The target is an HTH tetR-type domain-containing protein from Lachnospiraceae.

Target sequence: MPRQGLTKDAVVKTAARLVEEQGYDHLSLHKLADRLNIKPASLYTHIKGIDELYSSLGHLALSQLSDEMLHAATGKKPKDALRAIAFSYRDYAKRNPEMYRIIMKVPHSNLEDLVEKGRDVKSILFELLSQYTKEKAKVIYYSRYYHSLLHGFVSLETAGFFDDGFSLEESLSNIVDDFIRQLENS

Starting minibinder: MSDYSDYKLKSYIQLAEAYADIIENGDSEPWQGKDSSFFKLLKKRLSEVYDLLTPEHKKLYDELFGD

Here is the predicted structure of the unmutated complex.
């Protein structure tokens, strides 16, 4: 049993800071134990292996992203909420590039709790898109479409593809406007 | 949940207050109404921090999401 002052949540939060500092590929249980100033044996009471650590980080990252989207959408008309979500999504990926990278690897693990947290992100989009169409299949399609646009944009931005000096904010705004126009004409 | 900082707690309190103001002023959006997935997620997030809320903000939670 963990002792006073160290919880699984605290361990995972420390790991999140560590991975943002040192990069996705340099995370290890040994480094985490060192950062926490504990022996590796003590760490194993919370995290059974590196796969569980990455799954726990994925859970945290999806929770953080869904919280940002929830804040962005609250009180806004559907069009304004879609715009705000896009920019909050980009802002999350810019502030947390390594945690965002972990989100992209999470579906490969097929862990039930990670799938559930992905549903929280989807539920916001599904509710919004239901304002534009009653067809469930179209809601699913446009949700995948919008998520693909956002993921593609932030992935290319993070990889350094956008080096021509043109405004990224304007580009994202135009992409979102085109998507909304397509929704309104569907 | 126990890992939420004061910043996260403050953020969720501000969210709850903004939402309550929107409802009180009659400005609520239909897609964020009581039966929506949006409302259920908002409740879920605030429930996760309920024990950390002041008595005043617990009362706000109960008013927004009671039963």
């Amino acid at each position: 049993m963990p002792r006073q002052g160290l919880t699984k949540d605290a361990v995972v939060k420390t790991a999140a800071r560590l991975v943002e500092e040192q990069g996705y590929d340099h995370l290890s249980l040994h480094k985490l134990a060192d950062r926490l100033n504990i022996k590796p044996a003590s760490l194993y009471t919370h995290i059974k292996g590196i796969d569980e650590l990455y799954s726990s980080l994925g859970h945290l990252a999806l929770s953080q992203l869904s919280d940002e989207m929830l804040h962005a959408a609250t009180g806004k008309k559907p069009k304004d909420a879609l715009r705000a979500i896009a920019f909050s999504y980009r802002d999350y990926a810019k502030r947390n590039p390594e945690m965002y990278r972990i989100i992209m690897k999470v579906p490969h693990s097929n862990l039930e709790d990670l799938v559930e947290k992905g549903r929280d992100v989807k539920s916001i989009l599904f509710e919004l898109l239901s304002q534009y169409t009653k067809e469930k299949a179209k809601v699913i399609y446009y949700s995948r479409y919008y998520h693909s646009l956002l993921h593609g944009f932030v992935s290319l931005e993070t990889a350094g593809f956008f080096d021509d000096g043109f405004s990224l904010e304007e580009s994202l705004s135009n992409i979102v406007d085109d998507f909304i126009r397509q929704l309104e004409n569907s | 949940m126990s890992d939420y900082s004061d910043y996260k707690l403050k953020s969720y309190i501000q969210l709850a207050e903004a939402y309550a103001d929107i409802i009180e002023n009659g400005d609520s959006e239909p897609w964020q109404g009581k039966d929506s997935s949006f409302f259920k997620l908002l409740k879920k997030r605030l429930s996760e921090v309920y024990d950390l809320l002041t008595p005043e903000h617990k009362k706000l939670y109960d008013e927004l999401f009671g039963d």

The structures and effects below come from a structural model and, however plausible, have not been tested by experiment.

## Mutant 1: E29Y

E29Y is predicted to leave binding about the same. The binder's loop glutamate rests against target K76 and K77, forming a salt bridge with K77. Tyrosine gives up that charge pair and lies on target G75 and K76, so the bridge appears replaceable. The starting design remains the incumbent.

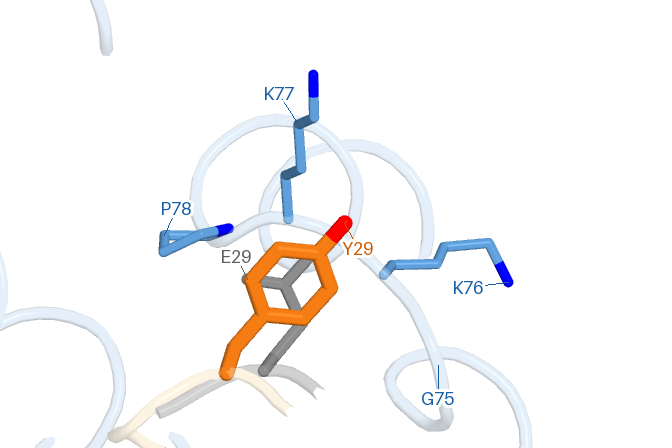
E29Y beside target G75, K76, K77 and P78, with the old side chain in gray, the new one in orange and target residues in blue. Each close-up shows one of several predicted models, with close polar atoms joined by dashes; a bond that most other predictions lack is treated as absent in the text.

## Mutant 2: Q14I+E29Y+S37P

Q14I+E29Y+S37P is predicted to bind better. In the binder's first helix, Q14 has no lasting contact, whereas isoleucine packs against target D67, E68 and H71, plausibly using the nonpolar parts of those side chains. Y29 sits on target G75. In the second helix, P37 still touches target E127 but lacks serine's hydrogen bonds.

The pose shifts: binder Y4, Y7 and K8 reach target N96, L60 and D9, respectively, while S11 and L15 leave target H71. Since E29Y is neutral alone, the gain probably involves Q14I, S37P or both. This mutant becomes the incumbent.

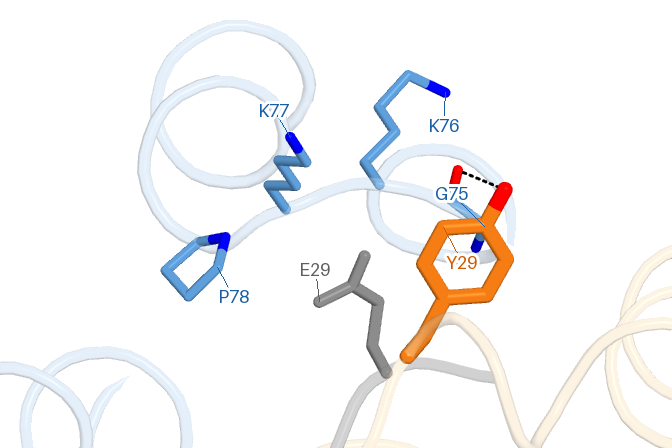
E29Y with target G75, K76, K77 and P78.

## Mutant 3: I22S+F38K

Binding is predicted to be far worse with I22S+F38K, and the model finds no reliable placement for the binder. In the incumbent, I22 covers target T74, and F38 in the second helix covers target L70 and A73. A small polar group and a charge likely suit this nonpolar patch poorly, though either could be responsible. Neither is kept.

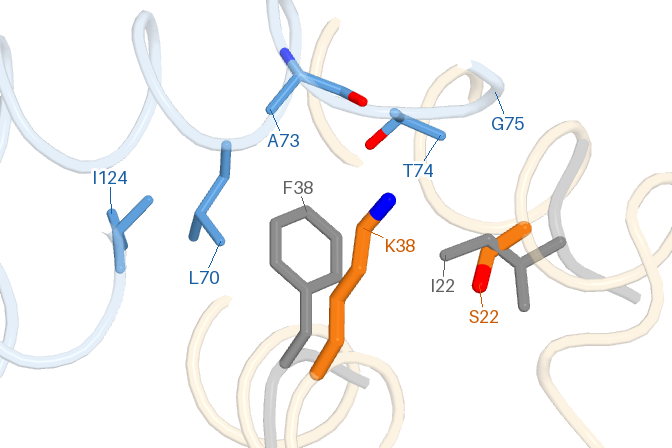
F38K and I22S, overlaid on the incumbent's pose, with target L70, A73, T74, G75 and I124.

## Mutant 4: Y7H+I14L

Y7H+I14L is predicted to diminish binding. Binder Y7 lies against target L60 and Q64 and hydrogen-bonds to D67 and the Q64 backbone; the shorter histidine only grazes Q64. Leucine at 14 retains target H71 but loses D67 and E68, hinting that shape matters as well as hydrophobicity. Both positions lose contact, so their effects cannot be separated. The incumbent stays.

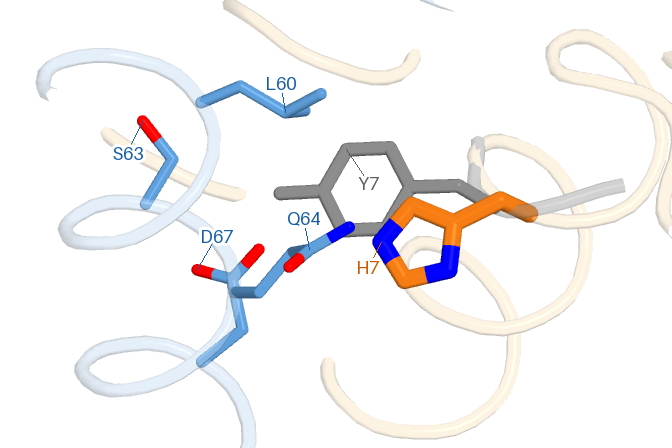
Y7H with target L60, S63, Q64 and D67.

## Mutant 5: Y4W+D21T+W31D

The model predicts that Y4W+D21T+W31D greatly destabilizes the complex, and it yields no trustworthy pose. The incumbent's loop residue W31 nestles among target A73, P78, A81, L128 and Q131 and hydrogen-bonds to the K76 backbone. Putting a small, charged aspartate in this largely nonpolar pocket is the likeliest cause. However, Y4's contacts with target E20 and N96 and D21's with T74 may also be disturbed. The mutant is dropped.

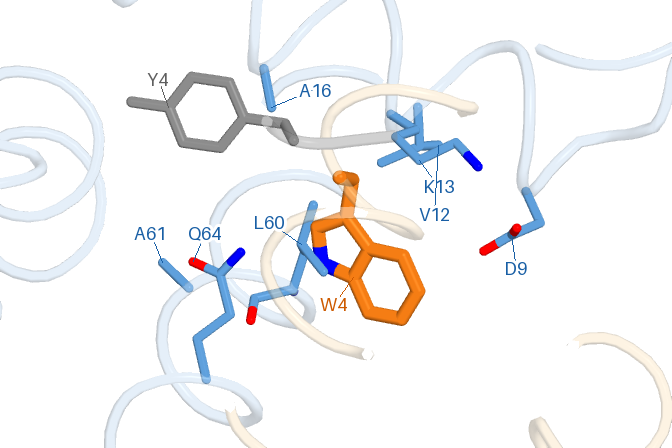
Y4W, overlaid on the incumbent's pose, with target D9, V12, K13, A16, L60, A61 and Q64.

## Mutant 6: Y29A

Y29A makes little difference to predicted binding. Alanine touches target G75 just as tyrosine does, so the ring seems to add little here. The incumbent keeps Y29.

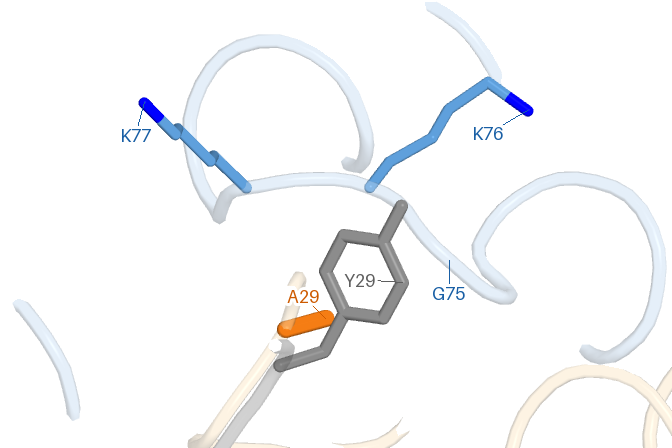
Y29A with target G75, K76 and K77.

## Mutant 7: D3N+K8G+L15Y

D3N+K8G+L15Y is predicted to bind worse. Binder position 3 only brushes target R17 either way. G8 loses lysine's salt bridge to target D9, and glycine may loosen the first helix. Y15 keeps leucine's packing on target D67 and L70 and adds a hydrogen bond to D67, but binder S11 and I14 lose their hold on that aspartate. The tyrosine may crowd its neighbours, though no mutation is isolated. None carries forward.

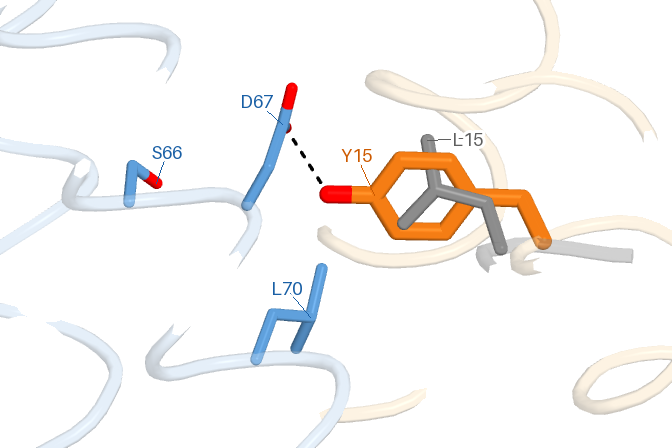
L15Y with target S66, D67 and L70.

## Mutant 8: I14H+E17Y+Q32L

A large drop in binding is predicted for I14H+E17Y+Q32L, whose placement is uncertain. In the incumbent, I14 packs on target H71 and E17 hydrogen-bonds to it, and new rings at both positions may not fit. Binder Q32 hydrogen-bonds to the backbone of target A73 and G75, which a leucine side chain cannot do. Any of these could explain the drop, and the incumbent holds.

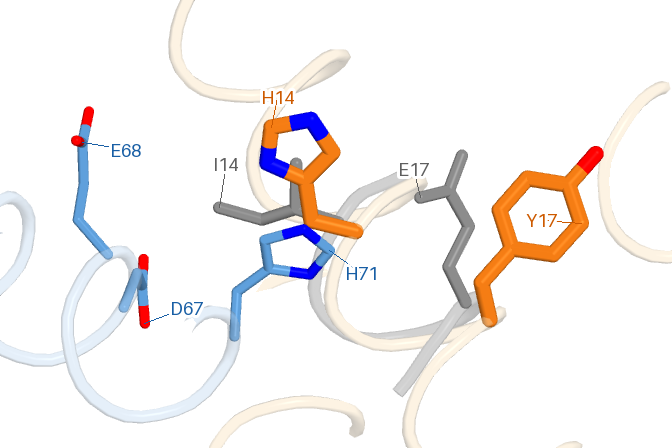
I14H and E17Y with target D67, E68 and H71.

## Mutant 9: A18G+L41I

A18G+L41I is predicted to bind far worse. Binder A18 sets its methyl group against target H71 and T74, a contact glycine loses. I41 touches the same target residues as leucine: L70, D120 and I124. The pose shifts, pulling binder Y4, Y7 and K8 from target N96, L60 and D9. Lost packing and a more flexible helix point to A18G, but isoleucine's different branching could also move the binder. Both are discarded.

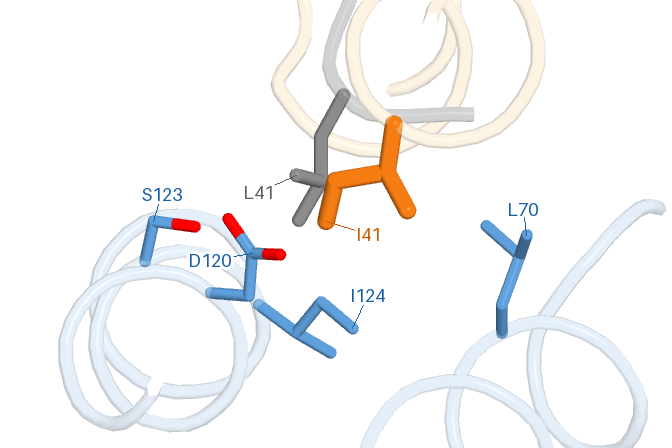
L41I with target L70, D120, S123 and I124.

## Mutant 10: K8L+E17K+L41F

K8L+E17K+L41F is predicted to destabilize the complex. Binder L8 makes no lasting contact in place of the salt bridge to target D9, and K17 loses glutamate's hydrogen bond to target H71. F41 keeps leucine's partners and adds target S66, yet binder Y7 leaves target L60 and I14 leaves D67. Any benefit from the larger ring seems outweighed by losses along the first helix. The incumbent is unchanged.

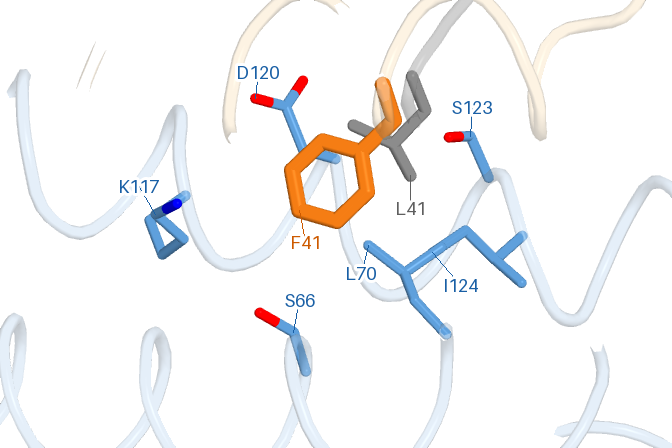
L41F with target S66, L70, K117, D120, S123 and I124.

## Mutant 11: E17D

With E17D, predicted binding is essentially unchanged. The shorter acid still hydrogen-bonds to target H71, so either length appears to serve. Binder Y4's hydrogen bond to target N96 disappears at no evident cost, suggesting that it matters little. E17 stays.

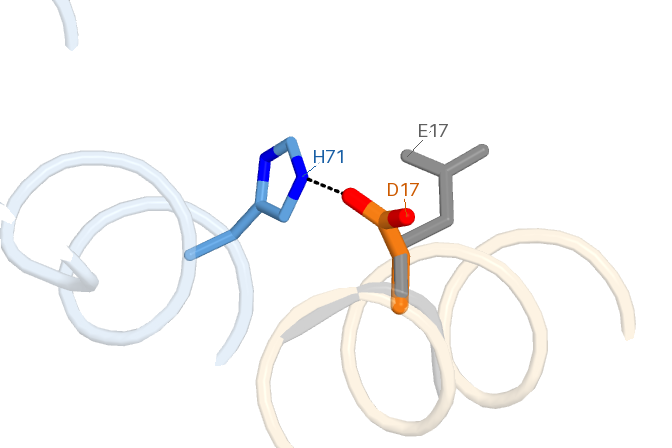
E17D with target H71.

## Mutant 12: Y4F+P37Y+R45H

Y4F+P37Y+R45H is predicted to diminish binding sharply, leaving no dependable pose. F4 lacks the hydroxyl that bonds to target N96, although that bond looks dispensable. The second helix is the stronger suspect: bulky tyrosine replaces the proline against target E127, and histidine, shorter and mostly neutral, is unlikely to preserve R45's salt bridge to target D67. Nothing is adopted.

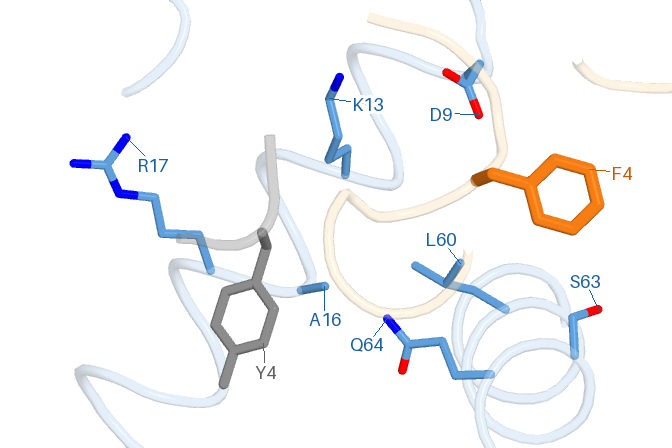
Y4F, overlaid on the incumbent's pose, with target D9, K13, A16, R17, L60, S63 and Q64.

## Mutant 13: D21I+P55E

D21I+P55E is predicted to boost binding. Binder position 21 packs on target T74 before and after, but isoleucine plausibly suits the threonine's methyl group better than a charge does. Binder Y29 also gains contact with target K77. Position 55, in the third helix, has no stable target contact as either residue, so any effect there is probably indirect. The pair shares the credit, and this mutant becomes the incumbent.

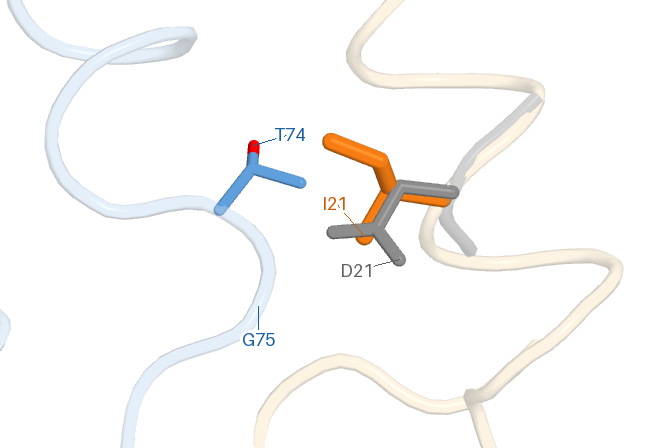
D21I with target T74 and G75.

## Mutant 14: K8T

K8T is predicted to stabilize the complex. The binder trades its salt bridge with target D9 for a hydrogen bond to target K13. A short hydroxyl-bearing side chain may suit this spot because it pairs with K13 without bringing another positive charge nearby. The glycine and leucine tried earlier offer no such group, and the gain suggests that losing the D9 bridge need not explain those mutants' results. K8T joins the incumbent.

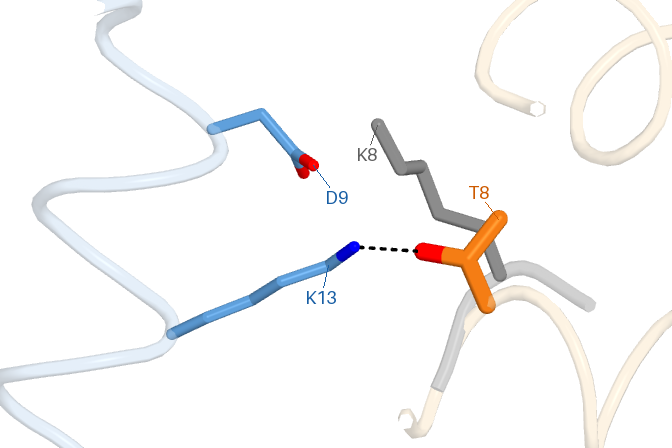
K8T with target D9 and K13.

## Mutant 15: F38L+R45H

Much worse binding is predicted for F38L+R45H. Binder L38 keeps target L70 but no longer reaches A73. H45 loses the salt bridge to target D67, instead touching L70 and R119 and hydrogen-bonding to the G118 backbone. Binder L15 and L41 both lose target L70, suggesting that the central packing is disrupted, though either mutation could be the cause. The incumbent stands.

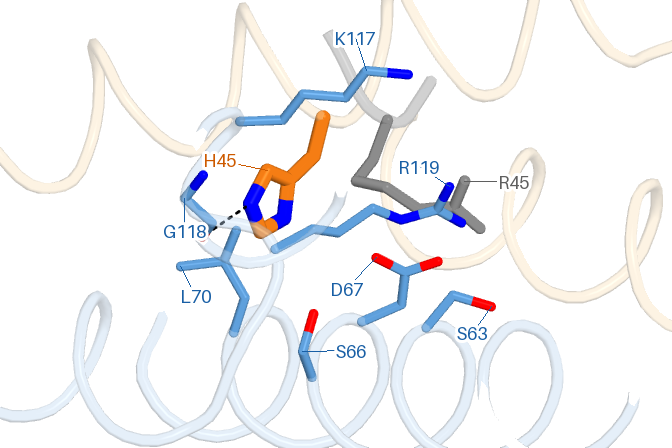
R45H with target S63, S66, D67, L70, K117, G118 and R119.

## The resulting design

The best design is mutant 14, which carries K8T+Q14I+D21I+E29Y+S37P+P55E. It is predicted to bind far better than the start, and its modelled interface is confident.

Final sequence: MSDYSDYTLKSYIILAEAYAIIIENGDSYPWQGKDSPFFKLLKKRLSEVYDLLTEEHKKLYDELFGD

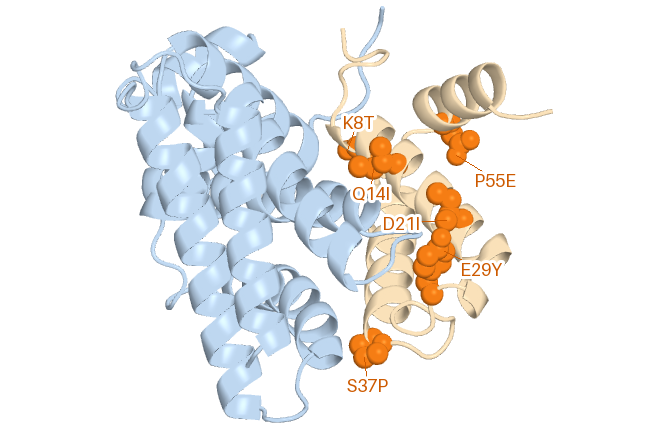
The final complex, with the target in pale blue, the binder in pale orange and side chains that differ from the start as orange spheres.

## What the target wants

The predictions favor nonpolar coverage of target L70, H71, A73 and T74. The binder supplies it through I14, L15, a small A18, I21, I22, an aromatic F38 and L41, which also reaches target I124. W31 fills the pocket by target P78, A81 and L128, while Q32 bonds to the adjacent target backbone.

Around this core, the model favors Y7 against target Q64, threonine at 8 for target K13, an acid at 17 for target H71, and R45 for target D67. Binder K10, K44 and E48 add salt bridges to target E68, E116 and D120, and K117, respectively, though their importance is untested. Position 29 appears tolerant.

The predictions argue against charge at binder 31 or 38, glycine in the first helix, shrinking Y7, I22 or F38, and histidine at 45. These cautions come from combined mutations, so each is an inference about its position.